The target is a YchJ family protein from Shewanella. Its binding site combines an exposed stretch of helix and loop with a hydrophobic pocket between helices and strands.

Target sequence: MMNPNIDPTRPCPCCSLKTYNDCCQPLHLGVKALNPEQLMRSRFSAFYLGLFAYLIDTHHKNYLFDLTQQTLSDGPQPHWLTLDVISSNVIGDQGTVTFQAWFRDNKSNALDAIHEYSNFIKENGRWYYTDGVQKDPVYPKRNALCVCGSSKKFKQCCL

Starting antibody Fv: VH: QVQLVQSGAEVKKPGSSVKVSCKASGGTFETYAISWVRQAPGQGLEWMGRIFPLDGETNYAQKFQGRVTITADKSTSTAYMELSSLRSEDTAVYYCARLEYDIRSLLDLKHYWGQGTLVTVSS VL: DIQMTQSPSSVSASVGDRVTITCRASQGIDRALAWYQQTPGKAPKLLIYAASSLYSGVPSRFSGSGSGTDFTLTISSLQPEDFATYYCQQYYSSERTFGPGTKVDIK

Here is the predicted structure of the unmutated complex.
């Protein structure tokens, strides 16, 4: 599962402000997520880093249908930018996370986001992603920080 | 925008074979499974099998094992279902269907159906 | 293979009625169950998956419940466009199977 070329001291792709080895890497190596937000962050990092087996293993089996690791690895690969976790909630063995995951389309290079209200369930002590509701992207205002991670204003970077 | 467009209606004699095509548009043909479902007149839905176009792996319903062959041609983005040794009870509308995840939407589920192909088996 | 049954085979109902359809599997299938709607002359369309999750764009008057072997589809207030045939389908095994269908007719 682990890609040997991933620098464990790099900033974690999930934008938690921790290093990879102190954030998502333990989950990618088998540590259970404590809550839905942690699982969601680890799944974004897995998309970013191409850890497709992890994505299949953390997706609940009743929601997979025909999705396989090969389906993911051979599909289109967006240029992932940043993750903005907006909110999360846990009630018993059910949880939700709302987020925007920013990317550029690999064909058009257009800036876009996945804005999703995602559902999670805990089963046998382990959290799984199930499904989500897609929402329209909410783009930053012109003078807000750009979503590419550059620390520039949106109007002077990706607008 | 995935669209599944099937070949036209066919009339066949008992004992012959039919091959129905399902052309996918949208540029992700080989990534996801394509399933085949049939429906005889006035009857329910009947799952026949599926193919994973990337590697050609298939699964067939036991009822059709030995008579159905599902294939895919990546160069034309087309899946095929061939049913041999046709009988009158094989008269049905044959559908292709595709369940797809949009990777750009972190696995948003999309489900598509072809328009159906009527196959009539008559002596 | 996993056999699926549905009850009732048909139901006559009026706009505004609550309609309940049941589906049974011959063995446990966890929550790996989908519900499809089909109007005459059209391809089926997905309503519910994982026993209770609504597919995108499906009205909230549709709901599903159950696990294991017994499952229910409920339409809380029947609308004119809901007169159709409803099929359950298990996807627990690689060999998928449909139930025989339940026709919802105008009373």
């Amino acid at each position: 599962m682990m890609n040997p070329n991933i620098d464990p001291t790099r900033p974690c792709p999930c934008c938690s402000l921790k290093t990879y080895n102190d954030c998502c890497q333990p989950l990618h190596l088998g540590v259970k997520a404590l809550n839905p937000e942690q699982l969601m962050r680890s799944r974004f990092s897995a998309f970013y880093l191409g850890l497709f087996a992890y994505l299949i293993d953390t997706h609940h089996k009743n929601y997979l249908f025909d999705l396989t690791q090969q389906t993911l690895s051979d599909g289109p690969q967006p240029h992932w930018l940043t993750l903005d976790v907006i909110s999360s909630n846990v009630i018993g063995d059910q949880g939700t996370v709302t987020f925007q995951a920013w990317f550029r389309d690999n064909k058009s290079n257009a800036l876009d986001a996945i804005h999703e209200y995602s559902n999670f369930i805990k089963e046998n002590g382990r959290w799984y992603y199930t499904d989500g509701v897609q929402k329209d992207p909410v783009y930053p205002k012109r003078n807000a920080l750009c979503v590419c991670g550059s620390s520039k204003k949106f109007k002077q970077c990706c607008l | 925008q995935v669209q599944l467009v099937q070949s036209g209606a066919e009339v066949k004699k008992p004992g012959s074979s039919v091959k129905v095509s399902c052309k996918a548009s949208g540029g992700t043909f080989e990534t996801y499974a394509i399933s085949w479902v049939r429906q005889a007149p006035g009857q329910g839905l009947e799952w026949m099998g599926r193919i994973f176009p990337l590697d050609g792996e298939t699964n067939y319903a036991q009822k059709f094992q030995g008579r159905v062959t599902i294939t895919a041609d990546k160069s034309t983005s087309t899946a095929y279902m061939e049913l041999s040794s046709l009988r009158s009870e094989d008269t049905a509308v044959y559908y292709c269907a595709r369940l797809e995840y949009d990777i750009r939407s972190l696995l948003d589920l999309k489900h598509y159906w072809g328009q159906g192909t009527l196959v009539t088996v008559s002596s | 293979d996993i056999q699926m049954t549905q009850s009732p085979s048909s139901v006559s109902a009026s706009v505004g009625d609550r309609v309940t359809i049941t589906c049974r599997a011959s063995q446990g299938i966890d929550r790996a169950l989908a519900w499809y709607q089909q109007t005459p002359g059209k391809a089926p369309k997905l309503l519910i998956y994982a026993a209770s999750s609504l597919y995108s764009g499906v009205p909230s008057r549709f709901s599903g419940s159950g696990s294991g072997t017994d499952f229910t589809l409920t339409i809380s207030s029947l609308q004119p466009e809901d007169f159709a045939t409803y099929y359950c389908q298990q996807y627990y095994s690689s060999e998928r199977t449909f139930g025989p269908g339940t026709k919802v007719d105008i009373k």

Numbering is sequential along each chain. Binder residues are marked heavy or light, and all others belong to the target. All structures and binding outcomes here are computational predictions rather than measurements.

## Round 1

The heavy chain changes F to Y at position 29, L to F at 106 and D to T at 108. Heavy F29 has no steady contact, heavy L106 meets F47, W80, F99 and I114, and heavy D108 grazes Q134. If these mutations are made, binding is predicted to improve, so this becomes the working design. Heavy F106 adds M40 and F44, and heavy T108 hydrogen bonds to Q134, but no single mutation can be credited.

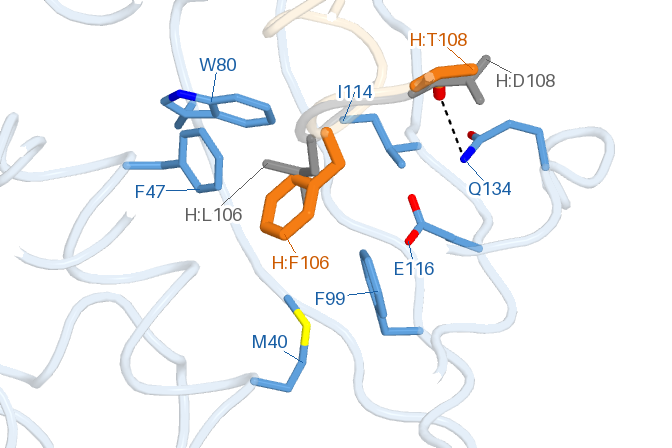
Heavy L to F at 106 and D to T at 108 near F47, W80 and Q134, with old side chains gray, new ones orange and target residues blue. The close-ups each come from a single predicted structure, whose polar contacts are dashed; the text follows the consensus of the predictions, so the two can differ.

## Round 2

The heavy chain changes F to S at position 52, which rests against D66, and F to W at 106, in the pocket. With both, the modelled association seems to deteriorate sharply. No reliable pose emerges; tryptophan may overfill the pocket, or serine may remove useful packing.

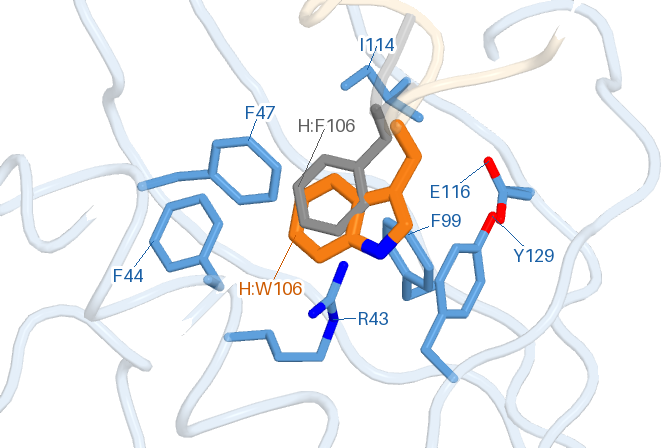
Heavy F to W at 106 among F44, F47 and F99.

## Round 3

The heavy chain changes F to L at position 106, in the pocket, and T to L at 108, the partner of Q134. Relative to the working design, predicted binding is probably about the same, and neither mutation is kept. The M40 and F44 contacts and the hydrogen bond disappear, suggesting that the earlier gain owes more to heavy Y29 or to removing heavy D108.

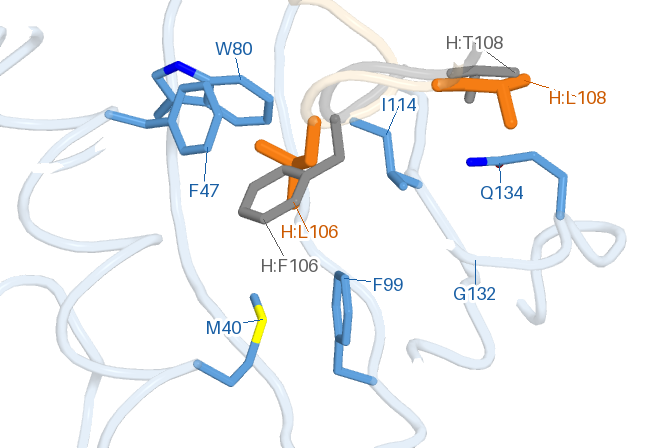
Heavy F to L at 106 and T to L at 108 near M40, F47 and Q134.

## Round 4

The mutations are A to F at heavy position 33, against D66, and R to Q at light position 31, which grazes N62. With these, the binder is expected to bind more tightly, and both are kept. Heavy F33 also reaches T71, while light Q31 stays marginal. Broader aromatic packing may help, as may shedding a positive charge.

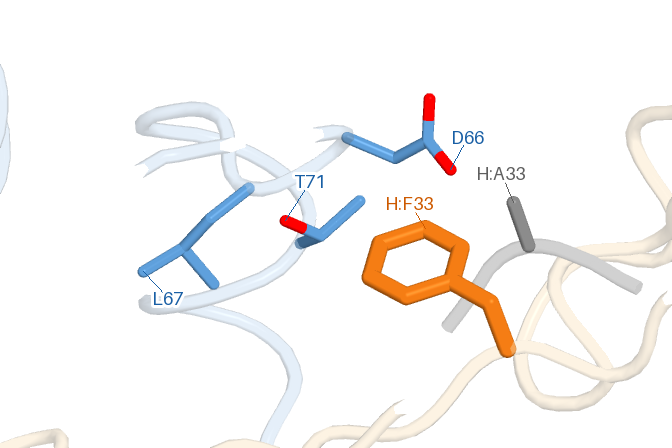
Heavy A to F at 33 beside D66 and T71.

## Round 5

This round evaluates F to V at heavy position 106, in the pocket, and Y to I at light position 49, which contacts Y63 and F65 and hydrogen bonds to D131. The variant is predicted to bind more weakly than the working design. Valine loses R43, F44 and I114, and isoleucine cannot bond to D131; either loss could be responsible.

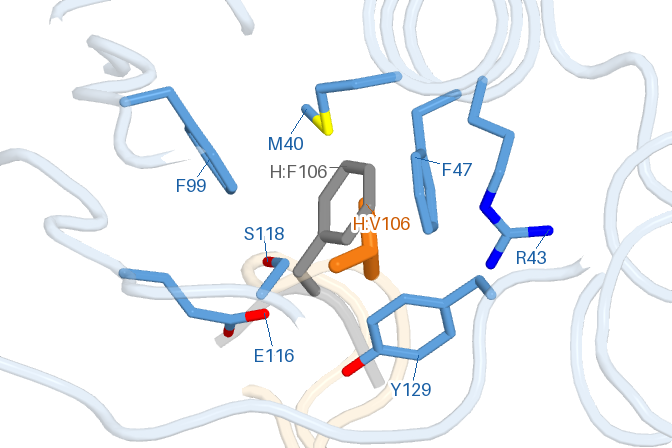
Heavy F to V at 106 among M40, F47 and Y129.

## Round 6

The heavy chain changes R to K at position 104, against F103, and L to I at 107, against F47, L67 and L72. If both are made, binding is predicted to worsen. Lysine retains F103, while isoleucine trades L67 for H59, so its different branching may fit less well.

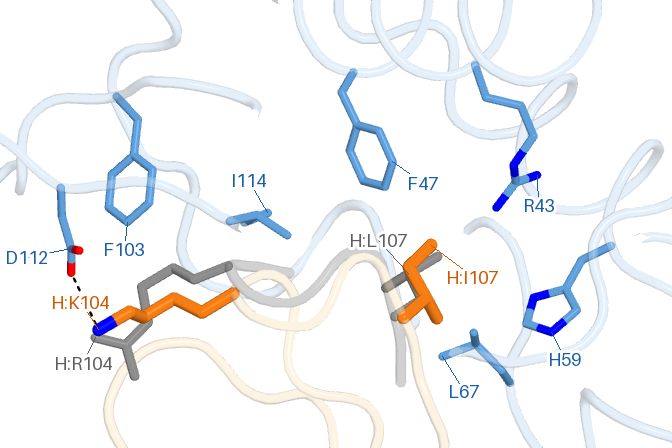
Heavy L to I at 107 and R to K at 104 near H59, L67 and F103.

## Round 7

The mutations are Y to V at heavy position 29 and Q to L at light position 31. The tyrosine now lies against P76 and P78 and hydrogen bonds to D105 and the N106 backbone; the glutamine grazes N62. With both, the computed association seems to deteriorate. Leucine contacts N62, but valine finds no steady partner, probably lacking the necessary reach and hydroxyl.

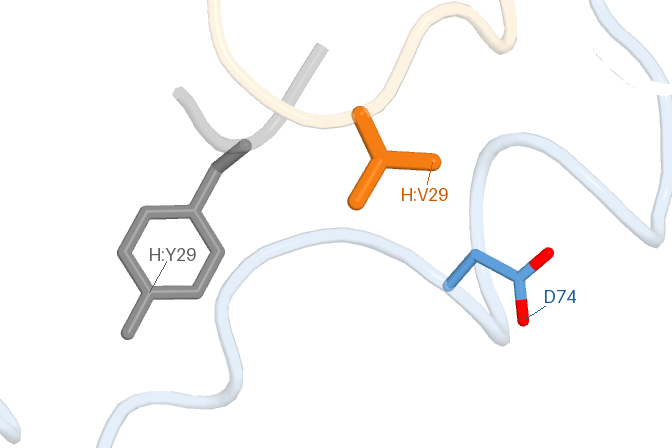
Heavy Y to V at 29 near D74, with the old binder laid onto the new pose.

## Round 8

The heavy chain changes S to A at position 105, which touches Q134 and bonds to it through the backbone, and L to I at 109, against F65. Relative to the working design, the pair probably binds better in the model, and is kept. Both retain their packing partners, though the Q134 bond disappears. Heavy T108 gains a hydrogen bond to Y129, and heavy Y101 exchanges the Y63 backbone for those of D66 and L67, suggesting an indirect benefit.

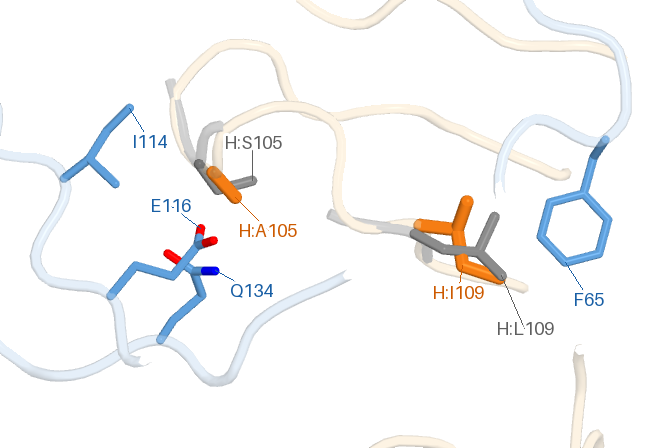
Heavy S to A at 105 and L to I at 109 near Q134 and F65.

## Round 9

The heavy chain changes Y to L at position 29, which contacts P76 and D105 through K107, and Y to S at 101, which bonds to the L64, D66 and L67 backbones. With these, the binder is expected to bind far less tightly. Its placement becomes uncertain, plausibly because two aromatic, hydrogen-bonding anchors vanish together.

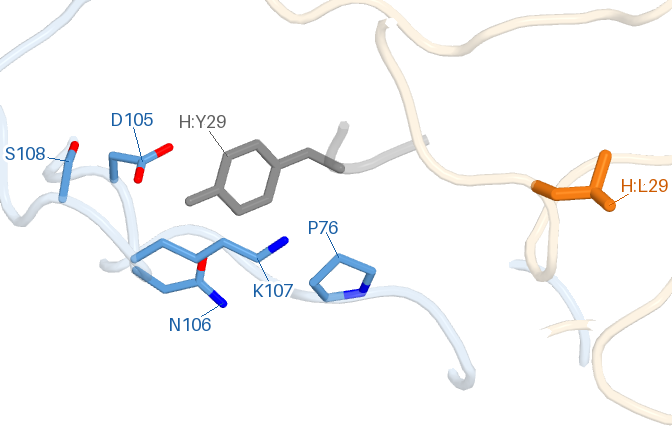
Heavy Y to L at 29 near P76 and D105, with the variant laid onto the earlier pose.

## Round 10

This round evaluates T to I at heavy position 31, which bonds to the T71 backbone, and R to T at heavy 104, against F103. The variant is predicted to bind more strongly and becomes the working design. Isoleucine meets L67, L72 and G75, while threonine retains F103. Nonpolar packing may outweigh the lost bond, although either mutation could contribute.

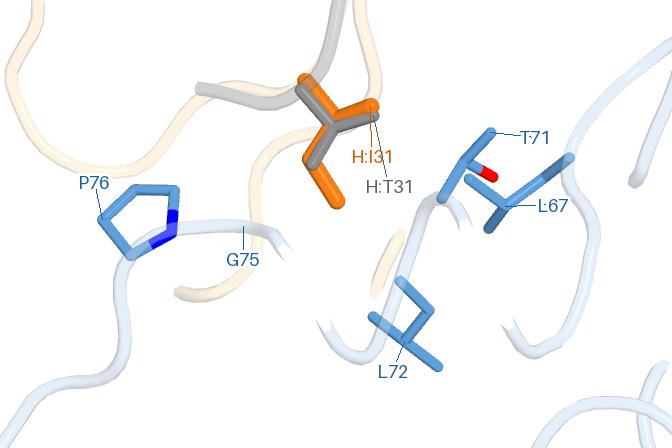
Heavy T to I at 31 among L67, L72 and G75.

## Round 11

The mutations are D to L at heavy position 55, without steady contact, and Y to L at light position 91, which contacts N62 and F65 and bonds to the N62 backbone. If both are made, predicted binding is far worse. Heavy L55 only brushes D74, and light L91 loses N62, the likelier cause.

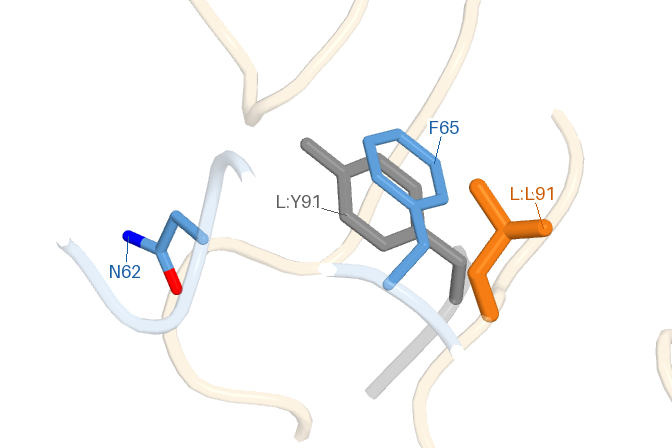
Light Y to L at 91 beside N62 and F65.

## Round 12

The heavy chain changes T to E at position 108, bonded to Y129 and the G132 backbone, and I to Y at 109, against F65. With both, the modelled association seems to deteriorate. Glutamate bonds to Q134 instead, and tyrosine retains F65. An acid may be unwelcome near E116 and D131, or the ring too bulky.

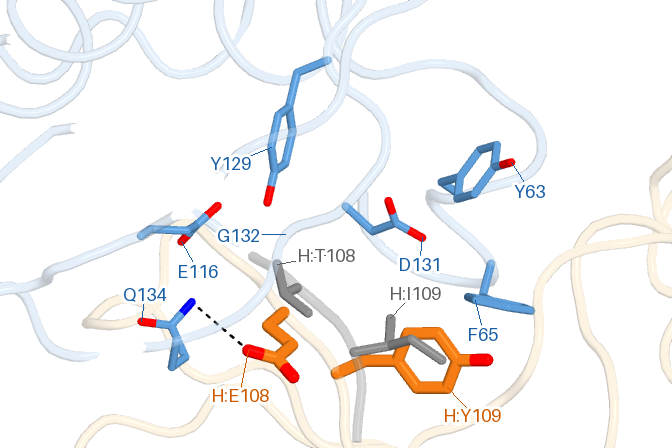
Heavy T to E at 108 and I to Y at 109 near F65, Y129 and Q134.

## Round 13

Here L to I at heavy position 54, against D74, accompanies D to L at heavy 55, without steady contact, and Y to L at light 91, against N62 and F65. Relative to the working design, predicted binding is probably far worse. Heavy I54 retains D74 and heavy L55 reaches Q70, but light L91 again loses N62. A new bond from light Q31 to N62 apparently cannot compensate.

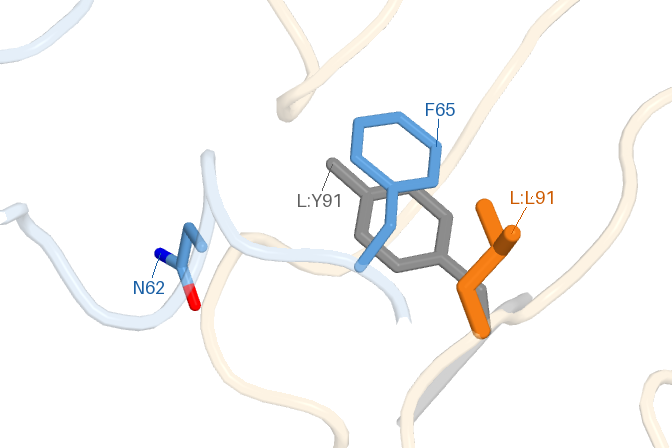
Light Y to L at 91 with N62 and F65.

## Round 14

The heavy chain changes Y to H at position 29, I to N at 31 and R to H at 50. The tyrosine engages P76 through P78, D105 and N106; the isoleucine meets L67, L72 and G75; the arginine forms a salt bridge with D66. With all three, the binder is expected to bind far less tightly. The replacements make glancing contact at most, and the losses probably compound.

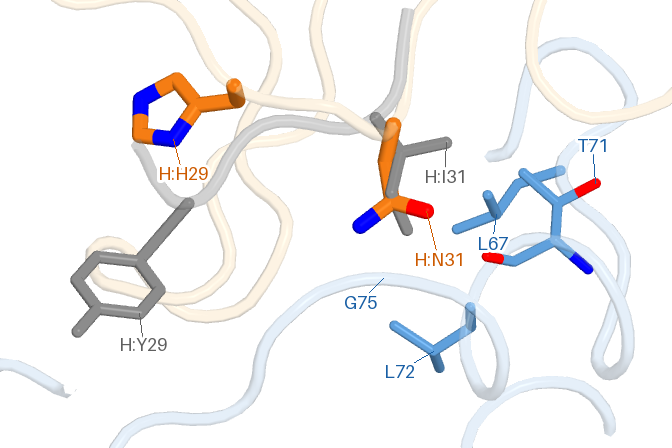
Heavy Y to H at 29 and I to N at 31 near L67 and L72, with the old binder laid onto the new pose.

## What the predictions favor

The best design carries the mutations of rounds 1, 4, 8 and 10. Its interface is confidently modelled, and it is predicted to bind far better than the start.

Final sequence: VH: QVQLVQSGAEVKKPGSSVKVSCKASGGTYEIYFISWVRQAPGQGLEWMGRIFPLDGETNYAQKFQGRVTITADKSTSTAYMELSSLRSEDTAVYYCARLEYDITAFLTIKHYWGQGTLVTVSS VL: DIQMTQSPSSVSASVGDRVTITCRASQGIDQALAWYQQTPGKAPKLLIYAASSLYSGVPSRFSGSGSGTDFTLTISSLQPEDFATYYCQQYYSSERTFGPGTKVDIK

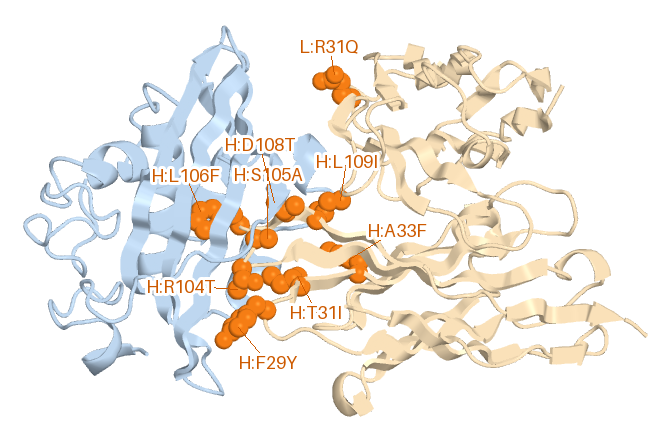
The final complex, with the target pale blue, the binder pale orange and side chains that differ from the start as orange spheres.

The predictions favor hydrophobic packing: phenylalanine or leucine at heavy 106 in the pocket, leucine at heavy 107 and isoleucine at heavy 31 against L67 and L72, phenylalanine at heavy 33, and an aliphatic residue at heavy 109 against F65. Around these, they favor hydrogen-bonding tyrosines at heavy 29 and 101 and light 49 and 91, a neutral residue at heavy 108, and arginines at heavy 50 and light 96 facing D66.

Because the mutations come in groups, the cautions are inferences: avoid replacing those tyrosines, breaking the salt bridge from heavy 50, placing an acid at heavy 108, or putting valine or tryptophan at heavy 106.